The starting design is a 75-residue minibinder that lays its strands and loops across a largely helical face of TusA, a sulfur carrier protein from Gammaproteobacteria.

Target sequence: MTNPEHKLDARGLLCPEPVMLLHKSVRRMQEGEELEILATDPSTQRDIPKFCDFLGHTLIMQEVRDDVYIYRLRKGM

Starting binder sequence: GPEDEDENAEVEVIIMPLESTKGHYLLVIIEDDNGNDYFFAARSKKPLIGFPFEKMRMTFKEAIKLAKELVKKVQ

Predicted complex (target, then binder):
């Protein structure tokens, strides 16, 4: 797995803040760039995949490690 | 800030009903073409019936009015 061009640390934040920050991060990215996201709010397990699906981004990876949710997405469009 | 935005500028409005362990949230995002984002969020005690994920384009004045009405509606 290559290093992502962007990283977002949303640990300790609760809905809707992780999605607000995710949106801001994606706005700064170029198409095809990748973002790694760390979160602790369980709602992100539903919200981040829905964000990607609705806005046309690719969710590359979703896993849980040591009570941290880890996501990787690639910006579409 | 929002007071600096041209009210007639066209913006994108994104509506996101989100689920949380603490209830349901409506997130409304207004994006201008210059990279500025404006966020409106409201917590609802009930499921957000009639609030699909939507993306639409309108003037900034219209977007602010819509965002305020939507967040008021779910509270």
């Amino acid at each position: 797995m290559t290093n992502p061009e962007h990283k977002l640390d949303a640990r300790g934040l609760l809905c809707p803040e992780p999605v607000m920050l995710l949106h801001k991060s994606v706005r700064r990215m170029q198409e095809g760039e990748e973002l790694e996201i760390l979160a602790t709010d369980p709602s992100t397990q539903r919200d981040i995949p829905k964000f990607c699906d609705f806005l046309g981004h690719t969710l590359i990876m979703q896993e849980v490690r040591d009570d941290v949710y880890i996501y990787r997405l690639r910006k579409g469009m | 800030g929002p007071e600096d935005e041209d009210e007639n500028a066209e913006v994108e409005v994104i509506i996101m009903p989100l689920e949380s362990t603490k209830g349901h949230y409506l997130l409304v995002i207004i994006e201008d073409d210059n990279g500025n984002d404006y966020f409106f969020a409201a917590r609802s005690k009930k499921p957000l019936i009639g609030f699909p994920f939507e993306k639409m384009r309108m003037t900034f004045k219209e977007a602010i009015k819509l965002a305020k009405e939507l967040v008021k509606k779910v509270q």

On the binder's first strand, L18 nestles among target residues C15, P16, V19 and D47, while M16 meets target F51. Along the second strand, binder Y25, L27 and I29 cover the target from C15 to H23. Binder E31 and D37 form salt bridges with target R27, binder F39 rests on target M20 and K24, and binder F53 reaches from a loop to target K50 and F54.

Each round mutates the baseline, meaning the best design so far, and only an improvement is carried forward. The structures and binding effects, however plausible, are computed predictions and have not been measured.

## Round 1: E31Y, F39R and E54K

The E31Y, F39R and E54K variant is predicted to bind far more weakly than the baseline. Binder Y31 keeps the hydrogen bond to target H23 but gives up the salt bridge to R27. On the third strand, binder R39 brings a positive charge close to target K24, while binder position 54 only grazes the target before and after. Lost attraction and added repulsion are both plausible causes, although this round cannot separate them.

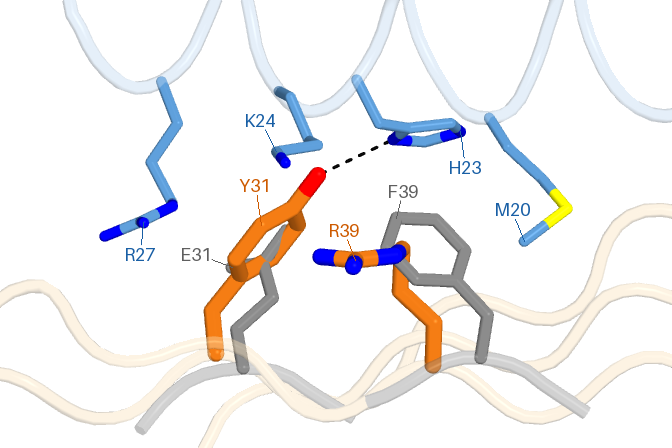
Binder mutations F39R and E31Y, with old side chains in gray, new ones in orange, and target M20, H23, K24 and R27 in blue. In every panel, a dashed line is a polar contact in that particular model; a bond that most other predictions lack is treated as absent in the text.

## Round 2: L18R

Predicted affinity following L18R turns out far lower. Leucine fits among target C15, P16, V19 and D47, whereas the arginine variant cannot be placed reliably on the target. A long, charged side chain probably suits this mostly nonpolar site poorly, even with an aspartate nearby.

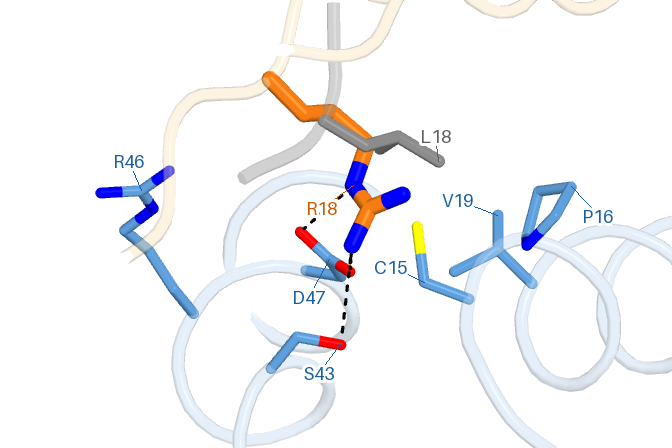
Binder L18R with target C15, P16, V19, S43, R46 and D47.

## Round 3: L18S

What is modeled here is L18S, and it appears to impair binding severely. Serine makes a hydrogen bond to target D47 but loses all of leucine's packing, and binder S20 loses its contact with target C15. One polar interaction seems a poor exchange for a well-filled hydrophobic site.

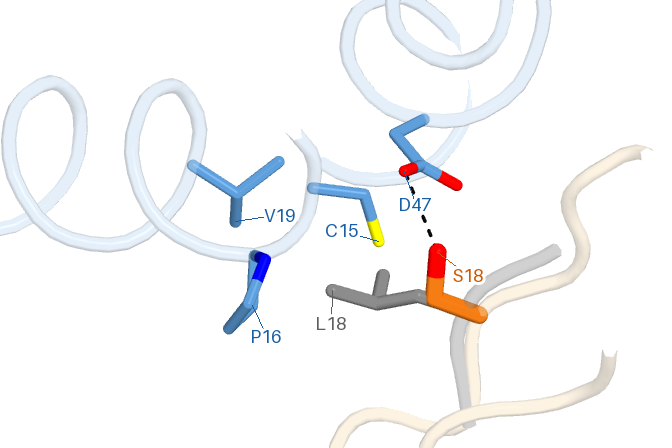
Binder L18S with target C15, P16, V19 and D47.

## Round 4: F39V

The F39V variant is expected to bind on par with the baseline. Phenylalanine touches target M20 and K24, while the smaller valine reaches only M20. This suggests that both the aromatic ring and the lysine contact are dispensable.

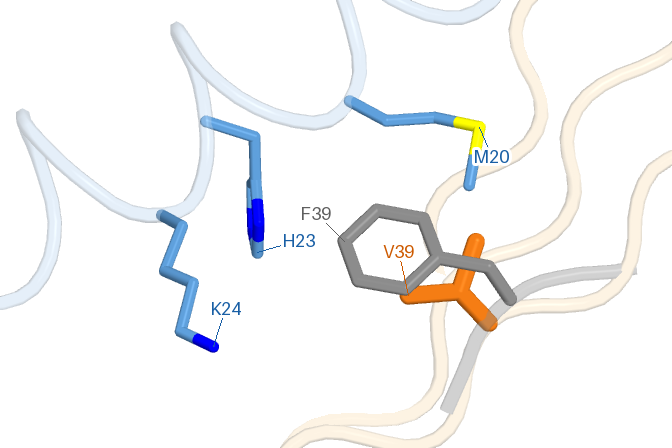
Binder F39V beside target M20, H23 and K24.

## Round 5: L18Q

Computed affinity after L18Q comes out much lower. Glutamine still touches target C15 and V19 but no longer P16 or D47. It is close to leucine in size, so the likely difficulty is its polar amide, which is costly to withdraw from water without good hydrogen-bond partners.

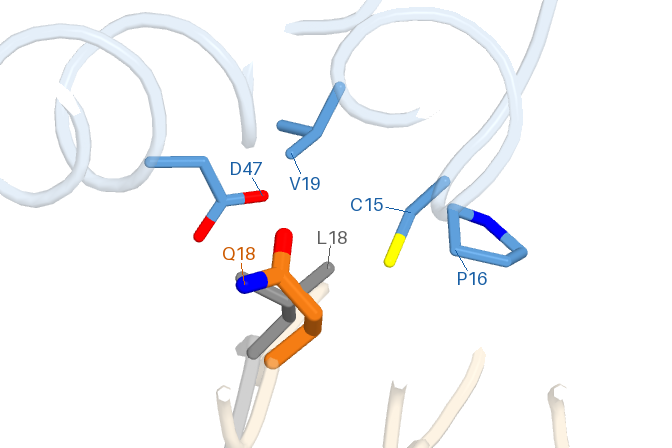
Binder L18Q with target C15, P16, V19 and D47.

## Round 6: Y25E, L27W and I29Y

Modeled together, Y25E, L27W and I29Y appear to weaken binding greatly. The original second-strand residues cover target C15, P16, V19, M20 and H23, but the variant has no trustworthy bound arrangement to compare. A new charge and two bulkier side chains may spoil a close-fitting surface, though no single mutation can be blamed.

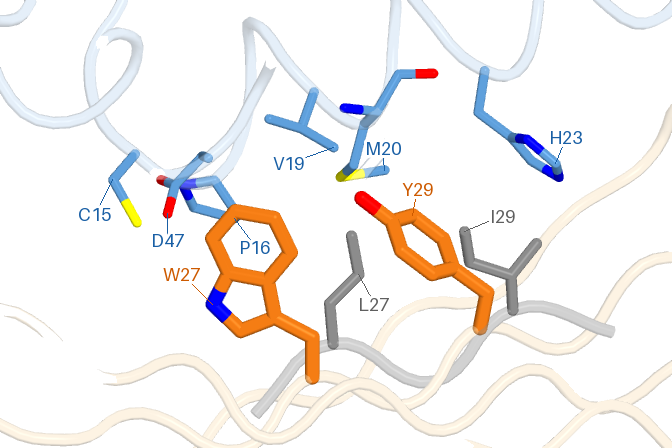
Binder L27W and I29Y with target C15, P16, V19, M20, H23 and D47.

## Round 7: N36D

The N36D variant is expected to bind about as well as the baseline. Binder N36, on the third strand, has a backbone hydrogen bond with target R27, whereas aspartate hardly touches that arginine. A negative charge near a positive one seems to offer little unless the two actually pair.

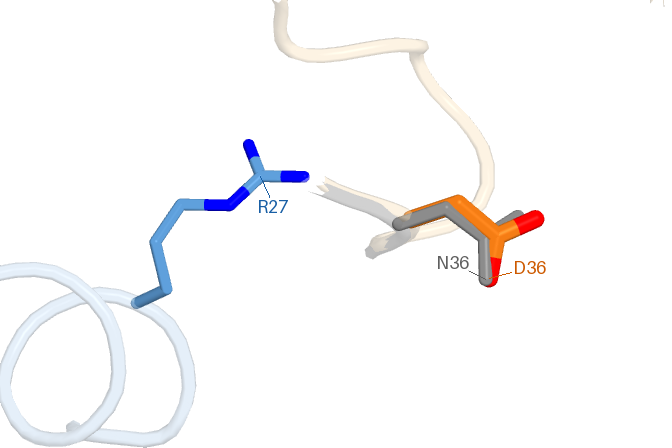
Binder N36D beside target R27.

## Round 8: E54S

Predicted affinity following E54S turns out higher, and the variant becomes the baseline. This fourth-strand binder position only brushes target F54, whether it holds glutamate or serine. The direct contacts do not explain the gain.

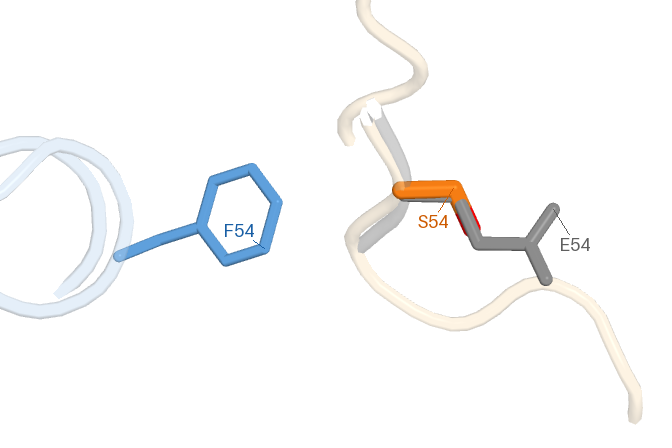
Binder E54S beside target F54.

## Round 9: N36Y

When N36Y is modeled, it appears to leave binding essentially unaffected. As with aspartate, the backbone hydrogen bond to target R27 gives way to a glancing contact. The large ring finds no substantial packing, which suggests that this side chain contributes little to the interface.

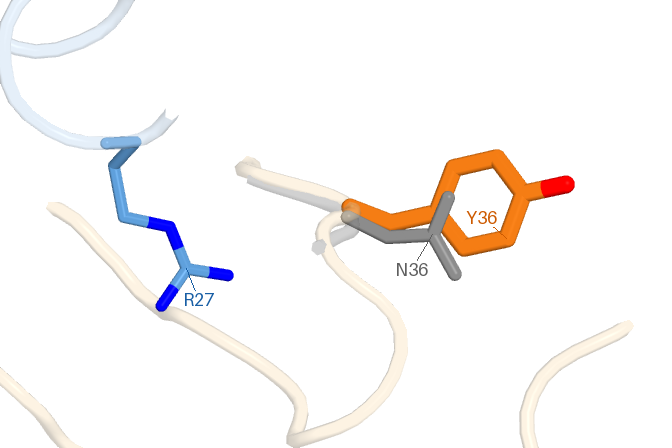
Binder N36Y beside target R27.

## Round 10: F39I

The F39I variant is predicted to roughly match the baseline in binding. Binder F39 now lies against target M20, H23 and K24, of which isoleucine retains only M20. Elsewhere, binder E19 gains a backbone hydrogen bond to target R46, and binder L27 reaches target P16. As with valine, a nonpolar contact with the methionine seems sufficient.

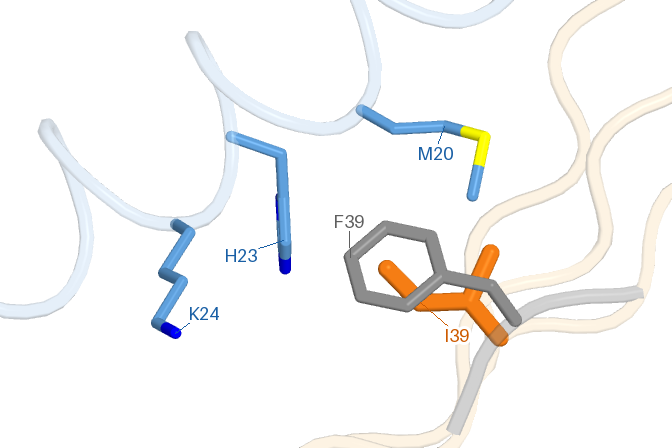
Binder F39I beside target M20, H23 and K24.

## Round 11: L27M, I29T and N36D

Computed affinity following L27M, I29T and N36D is far lower. The partners are unchanged: binder M27 meets target V19 and M20, binder T29 meets target H23, and binder D36 keeps the backbone hydrogen bond to target R27. Since N36D alone makes little difference, suspicion falls on the second strand. Methionine's flexibility or threonine's polarity may be costly there, but the contacts do not settle it.

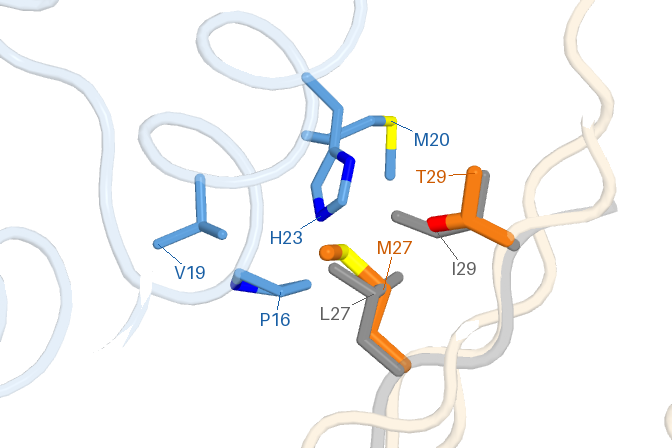
Binder L27M and I29T with target P16, V19, M20 and H23.

## Round 12: A41Q

The modeled mutation is A41Q, and it appears to leave binding much as it is. Alanine, on the binder's third strand, scarcely reaches target P16, while the longer glutamine rests against it. There seems to be room for a larger side chain, although this added contact brings no clear benefit.

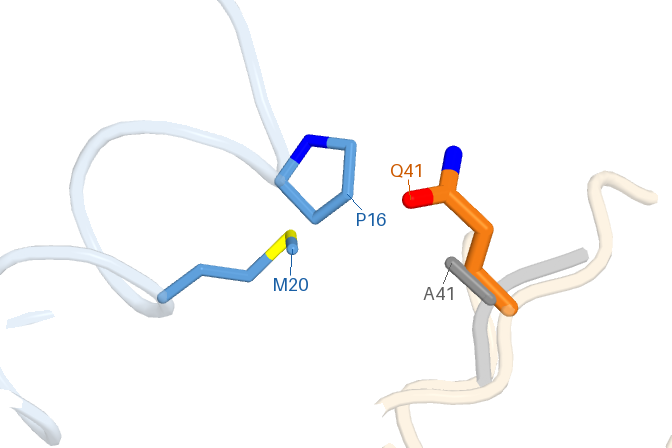
Binder A41Q near target P16 and M20.

## Round 13: F39H

The F39H variant is predicted to bind more weakly than the baseline. Histidine stays against target M20 and K24 but loses H23. Valine and isoleucine also lack that contact without penalty, so the likelier cause is a polar ring set against the nonpolar methionine.

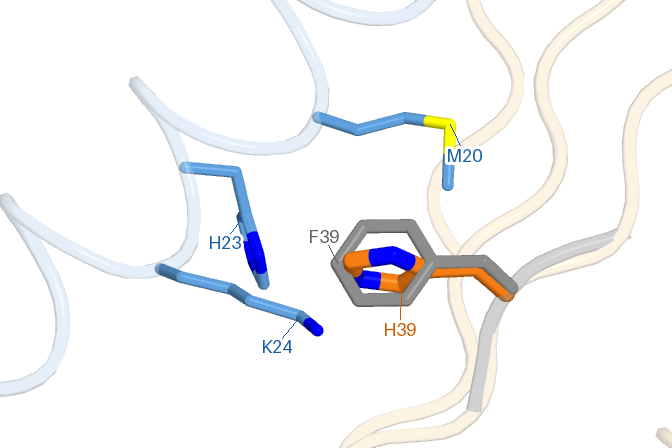
Binder F39H beside target M20, H23 and K24.

## Round 14: P17E, D32W and N36Y

Predicted affinity after P17E, D32W and N36Y turns out much lower. Binder E17 gains a backbone hydrogen bond to target K50, and binder W32 keeps one to target R27, while binder Y36 loses its own. Other polar contacts form, but binder L27 parts from target V19. N36Y is tolerated alone, so the cost may lie in losing proline's rigidity or in replacing an acid near the arginine with a bulky ring.

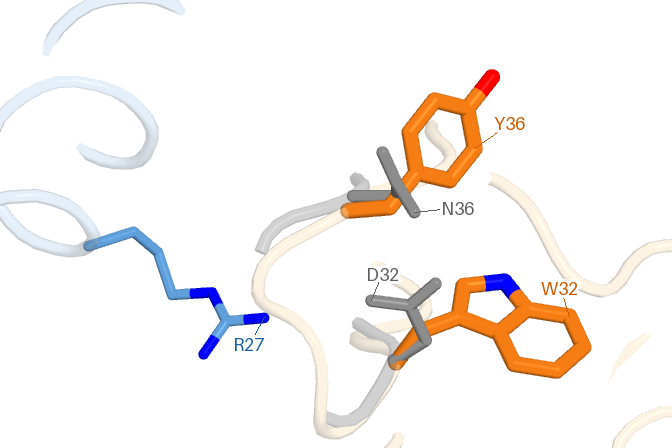
Binder D32W and N36Y beside target R27.

## Round 15: L18M

In the model, L18M appears to impair binding. Methionine preserves leucine's contacts with target C15, P16, V19 and D47, although binder L27 loses touch with target V19. The penalty is milder than for arginine, serine or glutamine, suggesting that the site favors nonpolar character and also leucine's branched shape.

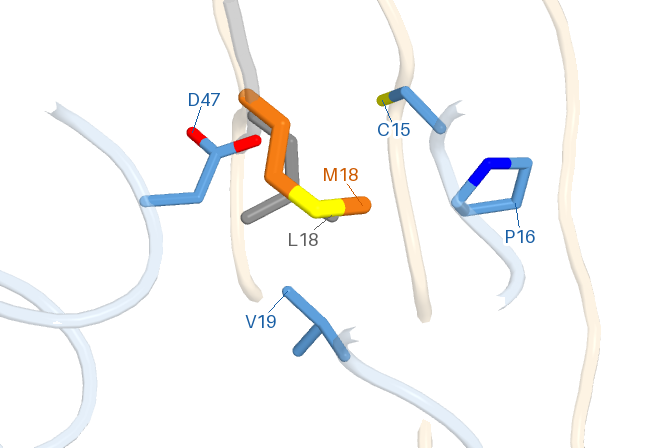
Binder L18M with target C15, P16, V19 and D47.

## Round 16: I29V

The I29V variant is expected to bind comparably to the baseline. Valine maintains the contact with target H23, while binder I14 and M16 pick up target L55 and V19, respectively. A slightly shorter side chain seems adequate here when it remains branched and nonpolar.

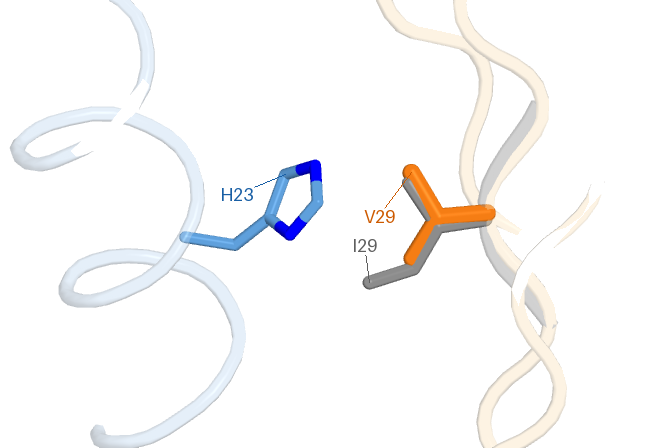
Binder I29V beside target H23.

## Round 17: Y25V

Computed affinity following Y25V comes out higher, so the mutation joins E54S in the baseline. Valine covers target C15 and P16 just as tyrosine does. Binder T21 gains a backbone hydrogen bond to target S43, binder R43 bonds to the backbone of target C15, and binder L27 reaches target P16, although binder E31 loses its packing against target H23. The smaller side chain may let its neighbors settle closer to the target loop.

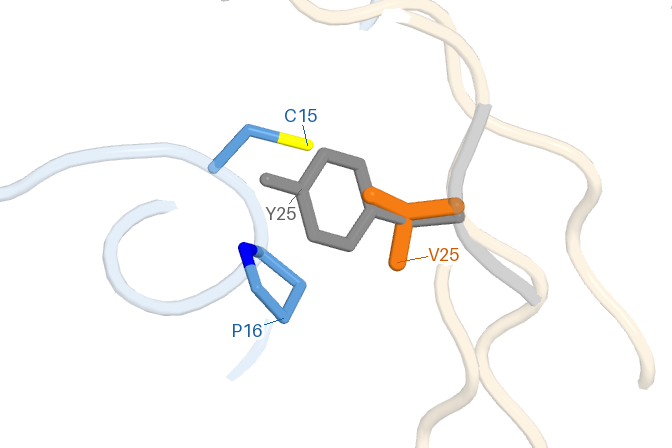
Binder Y25V beside target C15 and P16.

## Round 18: E31A, A41H and F53D

What is modeled in this case is E31A, A41H and F53D together, and the combination appears to enhance binding. All three enter the baseline. Binder A31 gives up the hydrogen bond to target H23 and the salt bridge to R27, while binder H41 gains packing against target P16. Binder D53 exchanges packing against target K50 for a salt bridge and still touches target F54. Binder M16 also spreads onto those two residues. The gains apparently outweigh the losses, but the credit cannot be assigned to one mutation.

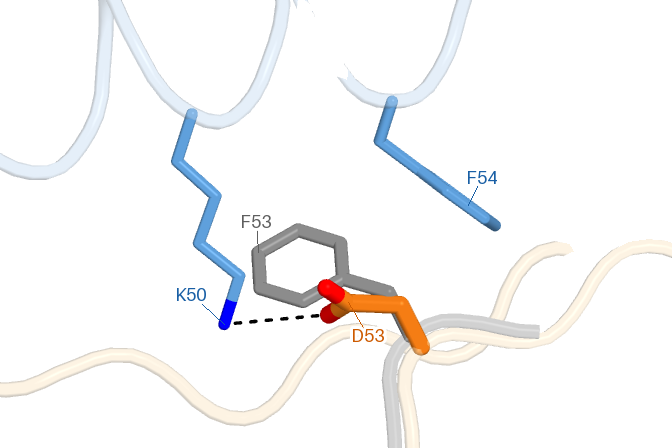
Binder F53D beside target K50 and F54.

## Round 19: D53I

The D53I variant is expected to bind on par with the baseline, so aspartate stays. Isoleucine replaces the salt bridge to target K50 with packing and keeps the contact with target F54. Binder M16 withdraws from both, and binder E19 loses a salt bridge to target R46. Lysine offers a charged tip and a nonpolar stem, which may explain why either kind of partner serves.

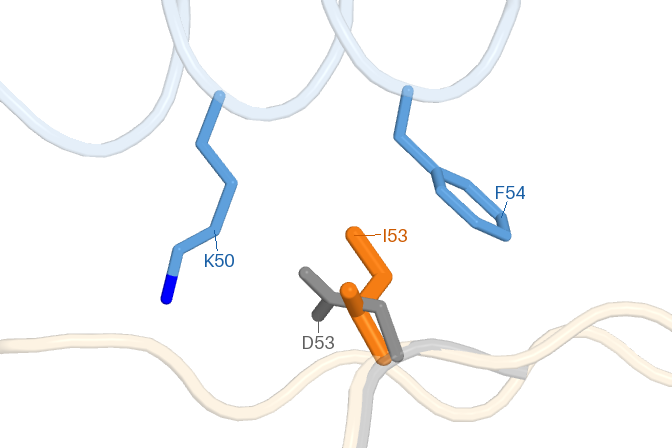
Binder D53I beside target K50 and F54.

## The resulting design

The best design is the one from round 18, carrying Y25V, E31A, A41H, F53D and E54S. It is predicted to bind far better than the starting design, and its interface is modeled with confidence.

Final binder sequence: GPEDEDENAEVEVIIMPLESTKGHVLLVIIADDNGNDYFFHARSKKPLIGFPDSKMRMTFKEAIKLAKELVKKVQ

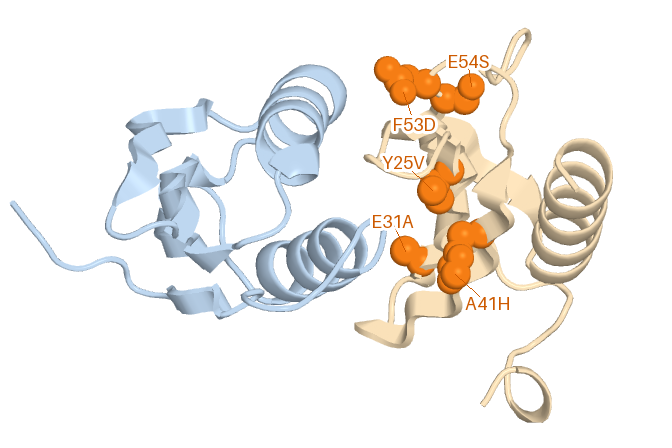
The whole final complex, with the target in pale blue, the binder in pale orange, and side chains that differ from the start as orange spheres.

Against TusA, the predictions favor a closely fitted nonpolar surface over target C15, P16, V19 and M20. Its clearest requirement is leucine at binder position 18, where even methionine falls short. Beside it, valine is favored over tyrosine at binder position 25, with leucine retained at 27 and either isoleucine or valine at 29. Binder position 39 accepts phenylalanine, valine or isoleucine against target M20.

Around this center, the favored design uses polar contacts. Binder D32 and D37 pair with target R27, binder E19 pairs with target R46, and binder R43 bonds to the backbone of target C15. Binder position 53 can meet target K50 with aspartate or isoleucine, and binder positions 36 and 41 tolerate some variety. Serine is favored over glutamate at binder position 54, for no evident structural reason.

The predictions argue most clearly against polar or charged side chains at binder position 18, and against histidine at 39. Less certainly, because the evidence comes from combined mutations, they discourage a positive charge beside target K24, replacing binder P17 and D32 together, and adding bulk or polarity along binder positions 25, 27 and 29.